# Substitutions in a minibinder against ketohydroxyglutarate aldolase

The site on ketohydroxyglutarate aldolase from Cystobacterineae poses a problem of mixed chemistry. Its strands expose leucine and valine side chains, with acidic and polar groups close by. A binder has to cover the nonpolar surface while leaving those groups with partners or access to water.

Target sequence: MPGKTPVSVLIDAAPPDRFEDVIARLQAAGLEIEQVLEESGVVLGSAEPDRLPSLSAVRGATVEAQRSVRLSPPDSDIQ

Starting minibinder, 68 residues: ARRRMEALRERALSRYSSEETRNKIRSLSDLYFRRLEQEGPGNPVAQAAIVDRLGTALDELAARVARQ

In silico complex, binder last:
Amino acid sequence: MPGKTPVSVLIDAAPPDRFEDVIARLQAAGLEIEQVLEESGVVLGSAEPDRLPSLSAVRGATVEAQRSVRLSPPDSDIQ
Amino acid sequence: ARRRMEALRERALSRYSSEETRNKIRSLSDLYFRRLEQEGPGNPVAQAAIVDRLGTALDELAARVARQ
């Protein structure tokens, strides 16, 4: 089943774009926002993995997706 | 610079056991690890700034988590 992956986004909005403008673009691309760290210019949230390329294409945003979702050995048959 | 960022992440993780909060700490840290890699070794001032920004962002996250 598709699950959402934790994502962090650094907002580097250039005038005339505002912080909120970049956030709106991220939301339209599929970001579900959980925390906004305005002083740091960072937004924390989640998104479906299929949406990560679209999020990364947003100008004024640097997107990083966490990949620590699977800790079990899914490829191992040795047990 | 990388070792300092790892230390910041470990310290932040040790304060919380909530999976939700720990995932946010890892996501935030990964953002700054990636930026450190992109900056490269040629600009130590920029590397130090990246480490400082992670520390500030982790402090801000902690404050918001504390308020729920």
């Amino acid at each position: 089943m598709p699950g959402k992956t934790p994502v962090s986004v650094l907002i580097d909005a250039a005038p005339p774009d505002r912080f909120e403008d970049v956030i709106a673009r991220l939301q339209a691309a599929g970001l579900e926002i959980e925390q906004v760290l305005e002083e740091s210019g960072v937004v924390l949230g989640s998104a479906e993995p299929d949406r990560l390329p679209s999020l990364s294409a947003v100008r004024g945003a640097t997107v990083e997706a966490q990949r620590s979702v699977r800790l079990s050995p899914p490829d191992s048959d040795i047990q | 610079a990388r070792r300092r960022m790892e230390a910041l992440r470990e310290r932040a993780l040790s304060r919380y056991s909530s999976e939700e909060t720990r995932n946010k700490i890892r996501s935030l840290s990964d953002l700054y690890f990636r930026r450190l890699e992109q900056e490269g070794p040629g600009n130590p001032v920029a590397q130090a700034a990246i480490v400082d920004r992670l520390g500030t962002a982790l402090d801000e996250l902690a404050a918001r988590v504390a308020r729920q």

All structures and binding outcomes here are computed predictions, and none comes from an assay.

Initially, the binder's second helix lies across target Leu10, Val42 and Leu44, while its third meets target Leu37 and the following loop. Each step makes substitutions in the incumbent, the best binder so far, and is judged against it.

Step 1. Leucine 28 to isoleucine, with aspartate 30 to asparagine, is predicted to stabilize the complex greatly. Binder residue 28 still rests on target Val42 and Leu44, and residue 30 on target Glu64, where a neutral amide plausibly relieves repulsion between acids. Binder Tyr32 also gains contacts with target Leu10 and the Ser40 backbone. Neither substitution can be credited alone, and both are carried forward.

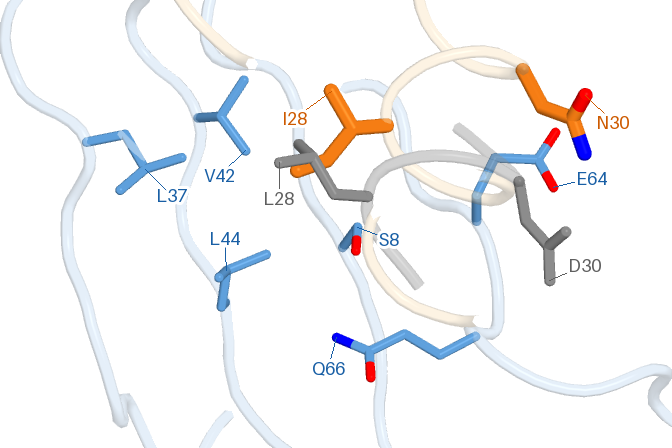
Leucine 28 to isoleucine and aspartate 30 to asparagine near target Val42, Leu44 and Glu64, with old side chains gray, new ones orange and target residues blue. The close-ups each come from a single predicted structure, whose polar contacts are dashed; the text counts only contacts that most of the models share.

Step 2. Arginine 35 to lysine leaves predicted stability about the same. Either side chain lies against target Leu10 and forms a salt bridge with target Asp12, suggesting that both long cations serve. The incumbent keeps arginine.

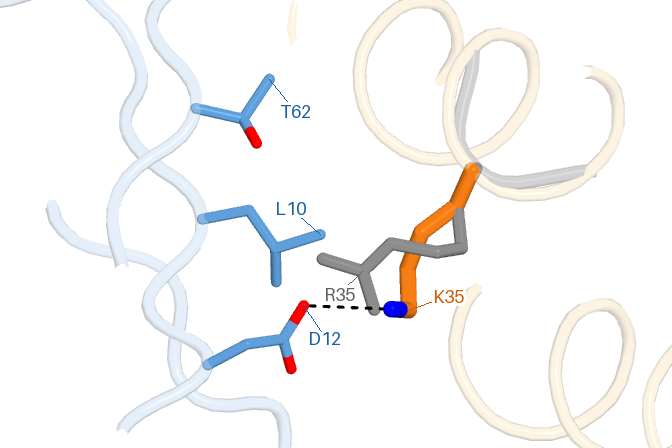
Arginine 35 to lysine, beside target Leu10 and Asp12.

Step 3. Glutamine 38 to arginine is predicted to stabilize the complex. The glutamine has no steady partner, whereas arginine grazes target Asp12 and Thr62, and binder Arg34 gains contact with that threonine. Attraction to the aspartate may explain the benefit. Arg38 joins the incumbent.

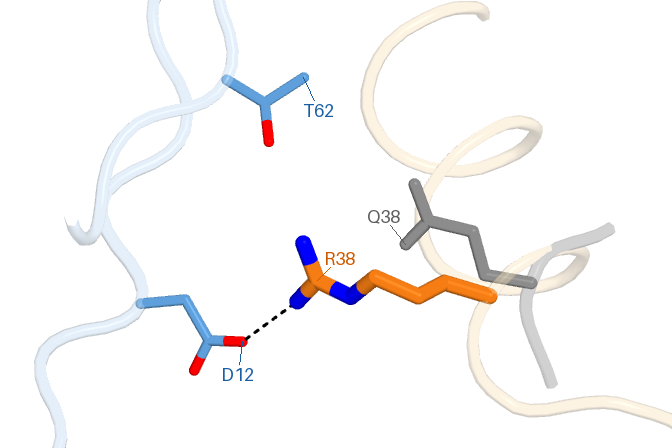
Glutamine 38 to arginine, near target Asp12 and Thr62.

Step 4. Leucine 31 to tyrosine and arginine 38 to asparagine are together predicted to destabilize the complex severely. Binder Leu31 normally nestles against two target strands, at Ser8 to Leu10 and Thr62 to Glu64. The variant cannot be placed reliably, so crowding by the ring and loss of charge attraction remain conjectures.

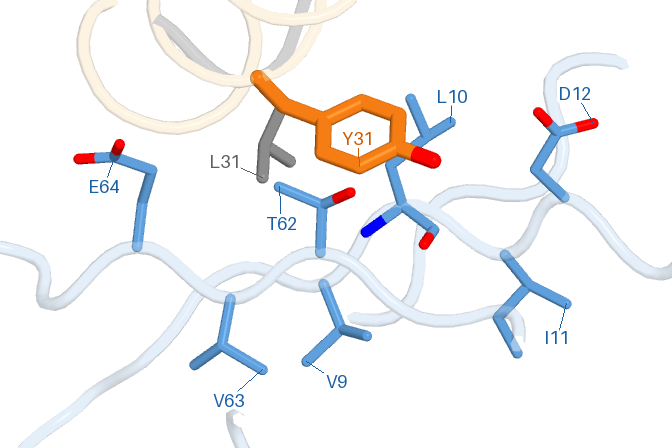
Leucine 31 to tyrosine, overlaid on the incumbent's pose near target Leu10, Thr62 and Glu64.

Step 5. Pairing leucine 31 to tyrosine with tyrosine 32 to phenylalanine also brings a large predicted destabilization. The binder shifts: residue 31 loses target Ser8, Val9 and Val63, while residue 32 loses target Leu10 and its hydrogen bond to the Ser40 backbone. Tyrosine may be too bulky for the leucine's seat.

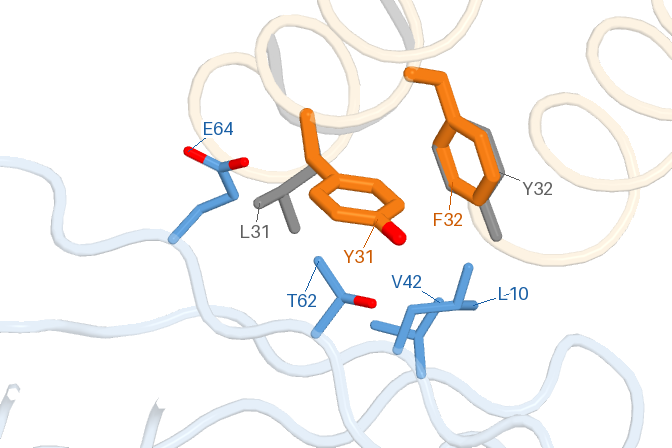
Leucine 31 to tyrosine and tyrosine 32 to phenylalanine near target Leu10 and Val42, with the old binder overlaid on the new pose.

Step 6. Glutamate 19 to asparagine, with asparagine 23 to valine, is predicted to destabilize the complex. Binder Val23 keeps target Gln66 and adds Arg67 and Ser68, while the previously free residue 19 brushes that serine. These added contacts do not explain the loss.

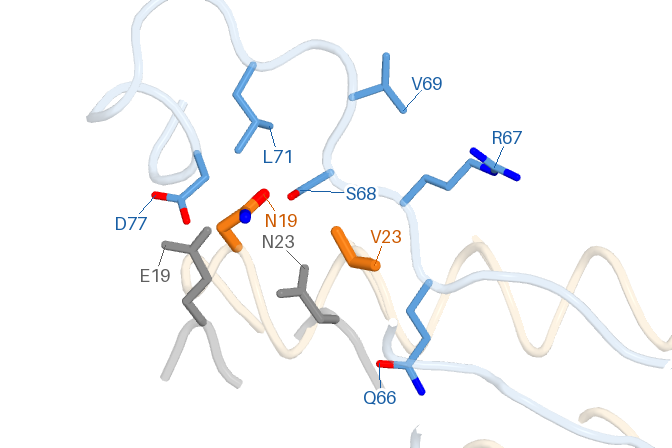
Glutamate 19 to asparagine and asparagine 23 to valine, near target Gln66, Arg67 and Ser68.

Step 7. Changing arginine 26 to leucine and arginine 34 to glutamine lowers predicted stability. Binder residue 26 has no steady contact in either form. Binder Arg34 trades a salt bridge with target Glu64, a hydrogen bond to the Val63 backbone and contact with Thr62 for a hydrogen bond to Glu64, probably a poor exchange.

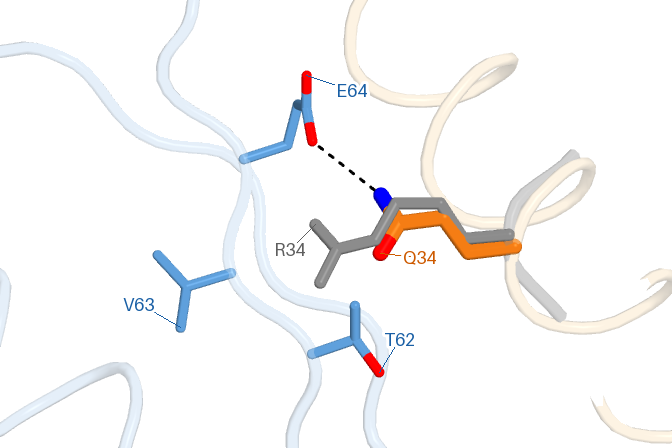
Arginine 34 to glutamine, beside target Thr62, Val63 and Glu64.

Step 8. Serine 27 to histidine plus arginine 38 to threonine is predicted to destabilize the complex sharply. The small serine hydrogen-bonds to target Ser8, whereas histidine only skims the surface, and binder Thr38 has no steady partner. Binder Ile28, Leu31 and Arg34 each lose some packing, so the ring may be propping the helix away.

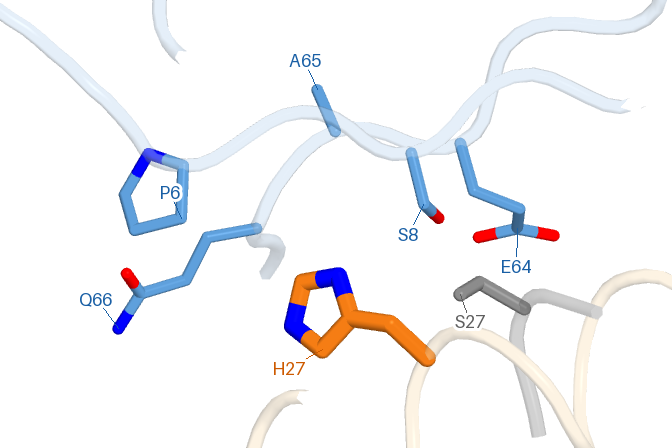
Serine 27 to histidine, near target Ser8, Glu64 and Gln66.

Step 9. With tyrosine 32 to phenylalanine and arginine 64 to isoleucine, predicted stability is essentially unchanged. Hydrogen bonds to the target backbone at Ser40 and Val36 disappear, but binder Ile64 meets target Gln35, and binder Arg53 reaches target Leu10 and the Ile11 backbone. Gains may offset losses, and the incumbent stays.

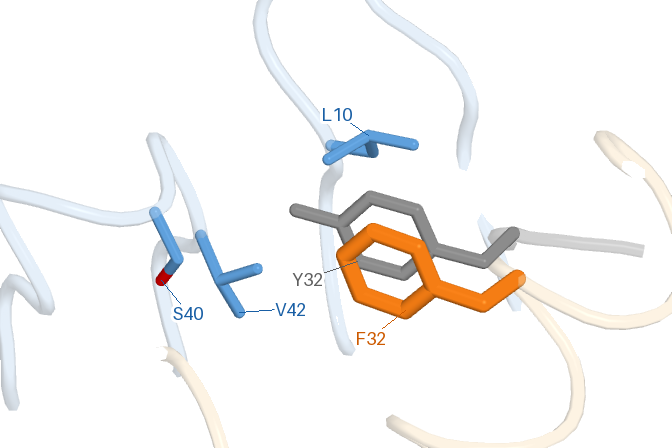
Tyrosine 32 to phenylalanine, beside target Leu10, Ser40 and Val42.

Step 10. Leucine 31 to phenylalanine, with leucine 61 to valine, is predicted to destabilize the complex greatly. Binder Phe31 misses target Val63, and neighboring Tyr32 loses target Leu10 and Val42, again suggesting that a ring fits poorly. Binder Val61 also gives up a faint contact with target Leu44 and may share responsibility.

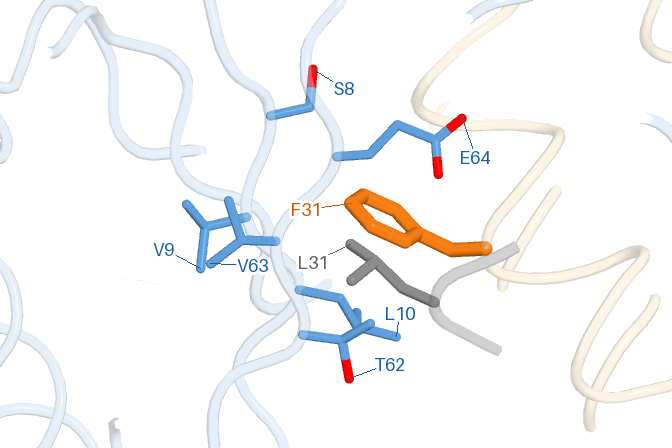
Leucine 31 to phenylalanine, among target Ser8, Leu10 and Val63.

Step 11. Arginine 35 to glutamate and leucine 61 to valine produce a steep fall in predicted stability. Binder residue 35 still touches target Leu10, but its salt bridge with target Asp12 is gone, and the two acids probably repel. The shorter residue 61 again loses target Leu44, so the causes are not separated.

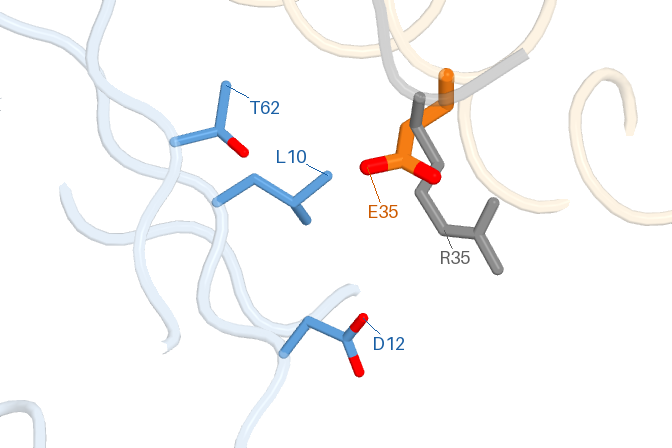
Arginine 35 to glutamate, beside target Leu10 and Asp12.

Step 12. Glutamate 60 to alanine, with arginine 64 to glycine, is predicted to destabilize the complex severely. Despite the nearby charge of target Glu39, binder Glu60 hydrogen-bonds to the target backbone from Glu38 to Ser40 and to the Ser40 side chain. Alanine retains only contact with target Leu37. Glycine forfeits the bond to target Val36 and may also loosen the helix.

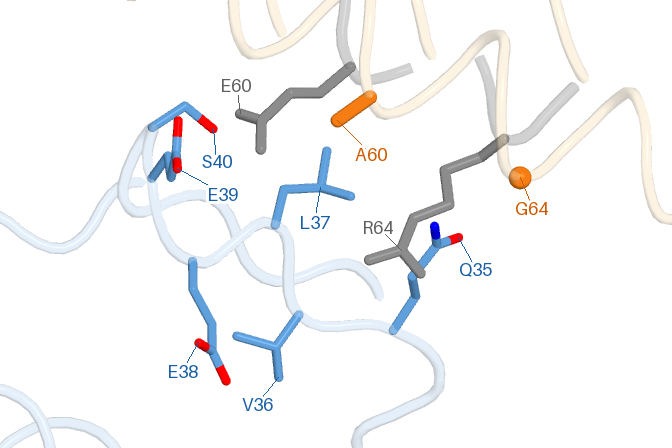
Glutamate 60 to alanine and arginine 64 to glycine, along target Gln35 to Ser40.

Step 13. Tyrosine 32 to leucine, with arginine 64 to valine, is predicted to stabilize the complex. Binder Leu32 keeps only target Leu10, and Val64 moves from target Val36 and Leu37 to Gln35. Binder Arg53 gains target Leu10 and the Ile11 backbone, while binder Asn30 hydrogen-bonds to target Glu64. Much of this resembles step 9, so the contacts explain the advantage only partly. Both substitutions enter the incumbent.

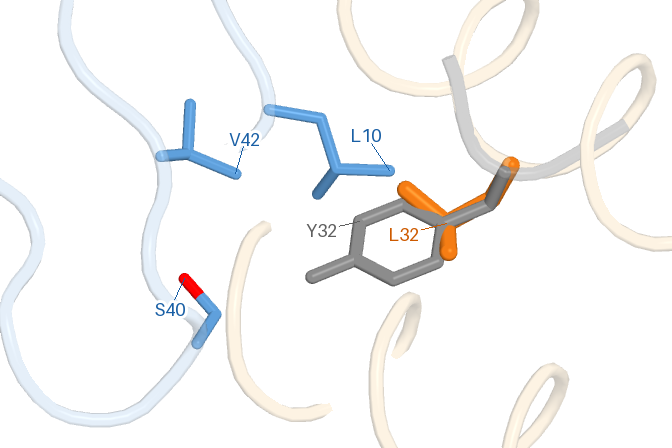
Tyrosine 32 to leucine, beside target Leu10, Ser40 and Val42.

Step 14. Changing arginine 26 to tyrosine and leucine 32 to phenylalanine is predicted to destabilize the complex. Binder residue 26 still lacks a steady partner. Binder Phe32 reaches target Val42 as binder Ile28 loses it, so the ring may merely displace a neighbor's packing.

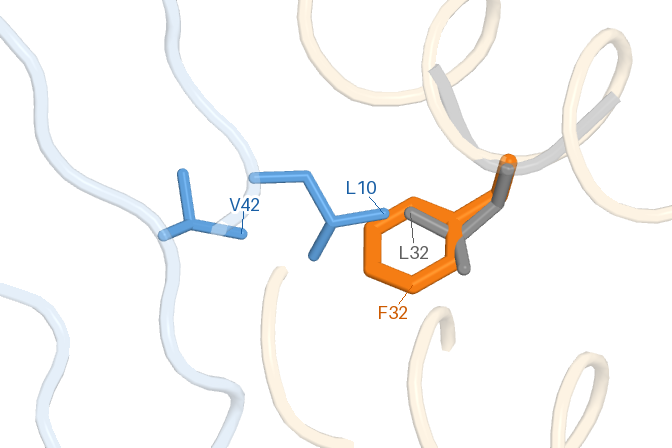
Leucine 32 to phenylalanine, near target Leu10 and Val42.

Step 15. Leucine 61 to arginine alone causes a large predicted destabilization. The leucine lightly touches target Leu37 and Leu44. Arginine lies against the latter and hydrogen-bonds to target Gln35, but binder Ile28 loses target Val42. The new bond apparently cannot pay for a long, charged group beside this nonpolar patch.

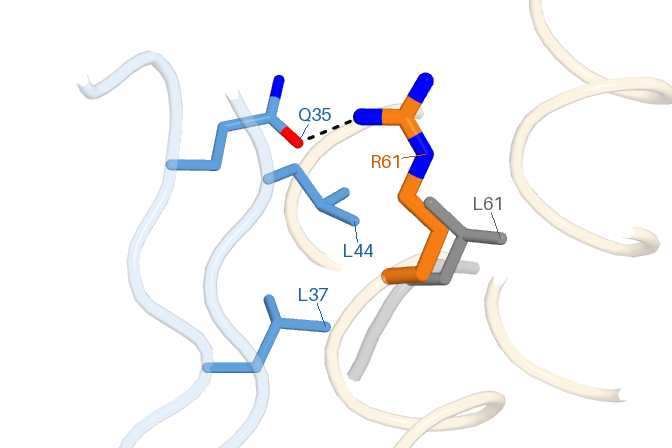
Leucine 61 to arginine, near target Gln35, Leu37 and Leu44.

Step 16. Alanine 57 to arginine is predicted to destabilize the complex greatly. The alanine's methyl group sits just within reach of target Leu37, Ser40 and Val42. There is probably little room for arginine, although no dependable pose emerges to confirm this.

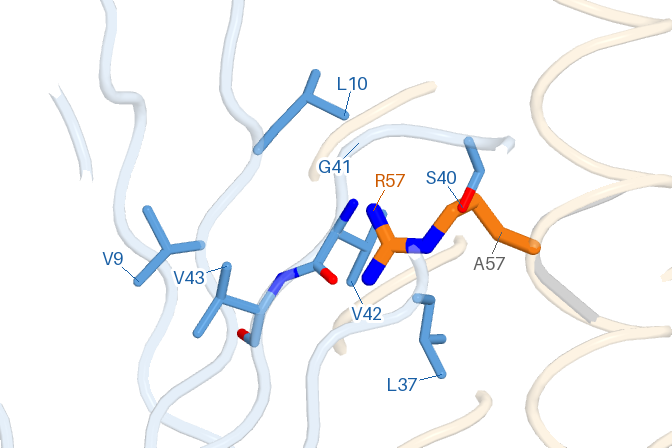
Alanine 57 to arginine, overlaid on the incumbent's pose near target Leu37, Ser40 and Val42.

Step 17. With asparagine 23 to valine and glutamate 60 to valine, predicted stability drops sharply. Binder Val60 touches target Leu37 but cannot hydrogen-bond to the adjoining loop, a likely cause. Binder Val23 repeats its contacts from the unfavorable step 6 and may contribute.

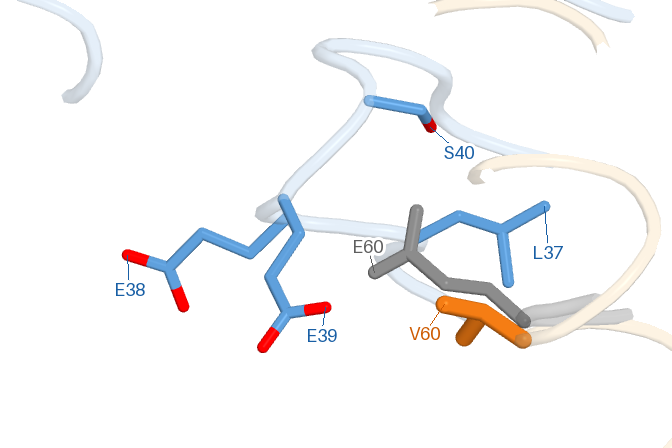
Glutamate 60 to valine, beside target Leu37 to Ser40.

Step 18. Leucine 31 to arginine plus threonine 56 to methionine is predicted to destabilize the complex severely. Binder Arg31 forms a salt bridge with target Glu64 but loses Ser8, Val9 and Val63, while binder Asn30 and Arg34 lose hydrogen bonds. Binder Met56 keeps target Ser40 but loses Glu39. The added charge pair seems a poor substitute for snug packing.

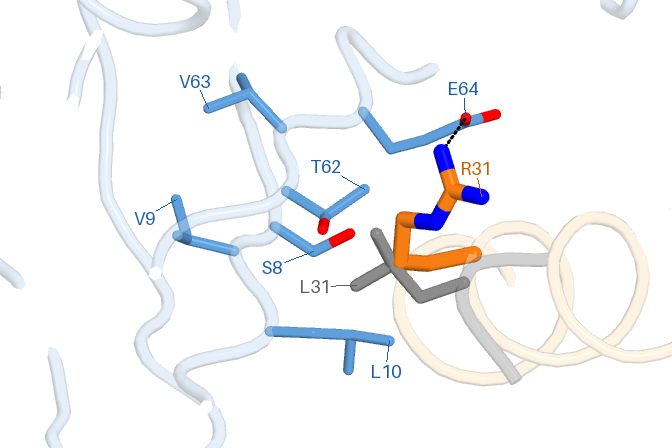
Leucine 31 to arginine, among target Ser8, Leu10 and Glu64.

Step 19. Arginine 26 to tyrosine, with glutamate 60 to phenylalanine, is predicted to destabilize the complex greatly. Binder residue 26 again makes no steady contact. Like alanine and valine, Phe60 keeps only target Leu37, which suggests that nonpolar bulk cannot replace the glutamate's hydrogen bonds.

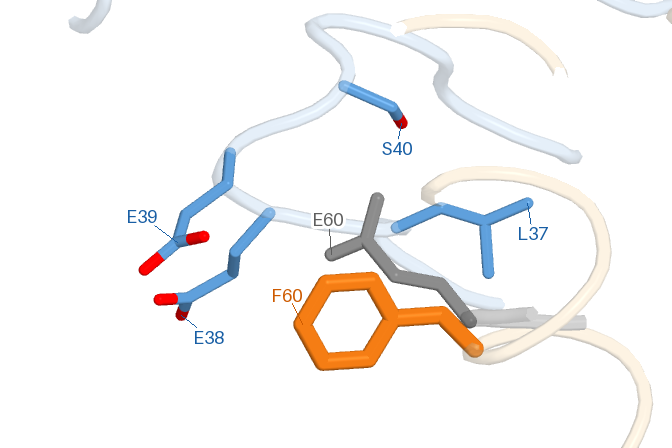
Glutamate 60 to phenylalanine, beside target Leu37 to Ser40.

The best design overall is the incumbent from step 13, predicted to form a far more stable complex than the start. It carries Ile28, Asn30, Leu32, Arg38 and Val64.

Final sequence: ARRRMEALRERALSRYSSEETRNKIRSISNLLFRRLEREGPGNPVAQAAIVDRLGTALDELAAVVARQ

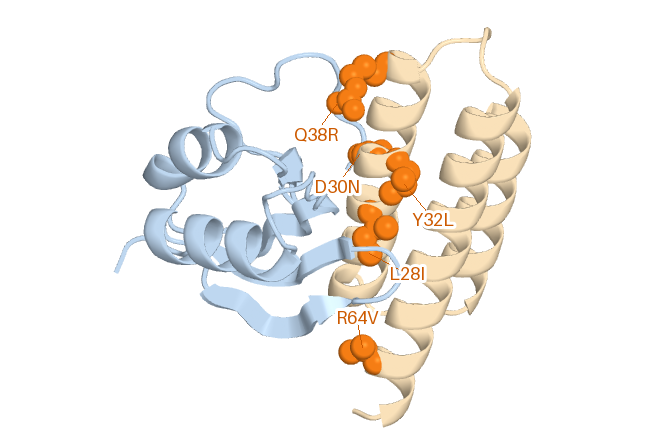
The final complex, with the target pale blue, the binder pale orange and side chains that differ from the start as orange spheres.

The predictions favor two main anchors on the binder: Leu31, an aliphatic side chain seated across two target strands, and Glu60, a carboxylate holding the target's Glu38 to Ser40 loop. Every variant replacing either fares far worse, though each carries a second substitution.

Around these anchors, the favored binder has aliphatic residues at 28, 32 and 61 facing the target's nonpolar patch, and small residues at 27 and 57. It offers neutral Asn30 and cationic Arg34 to target Glu64, and positive charges at 35 and 38 to target Asp12. Binder position 64 can do without arginine, at least alongside a change at 32. The predictions argue against rings or charge at binder position 31, bulk at 27 or 57, an acid at 35, arginine at 61 and nonpolar replacements at 60.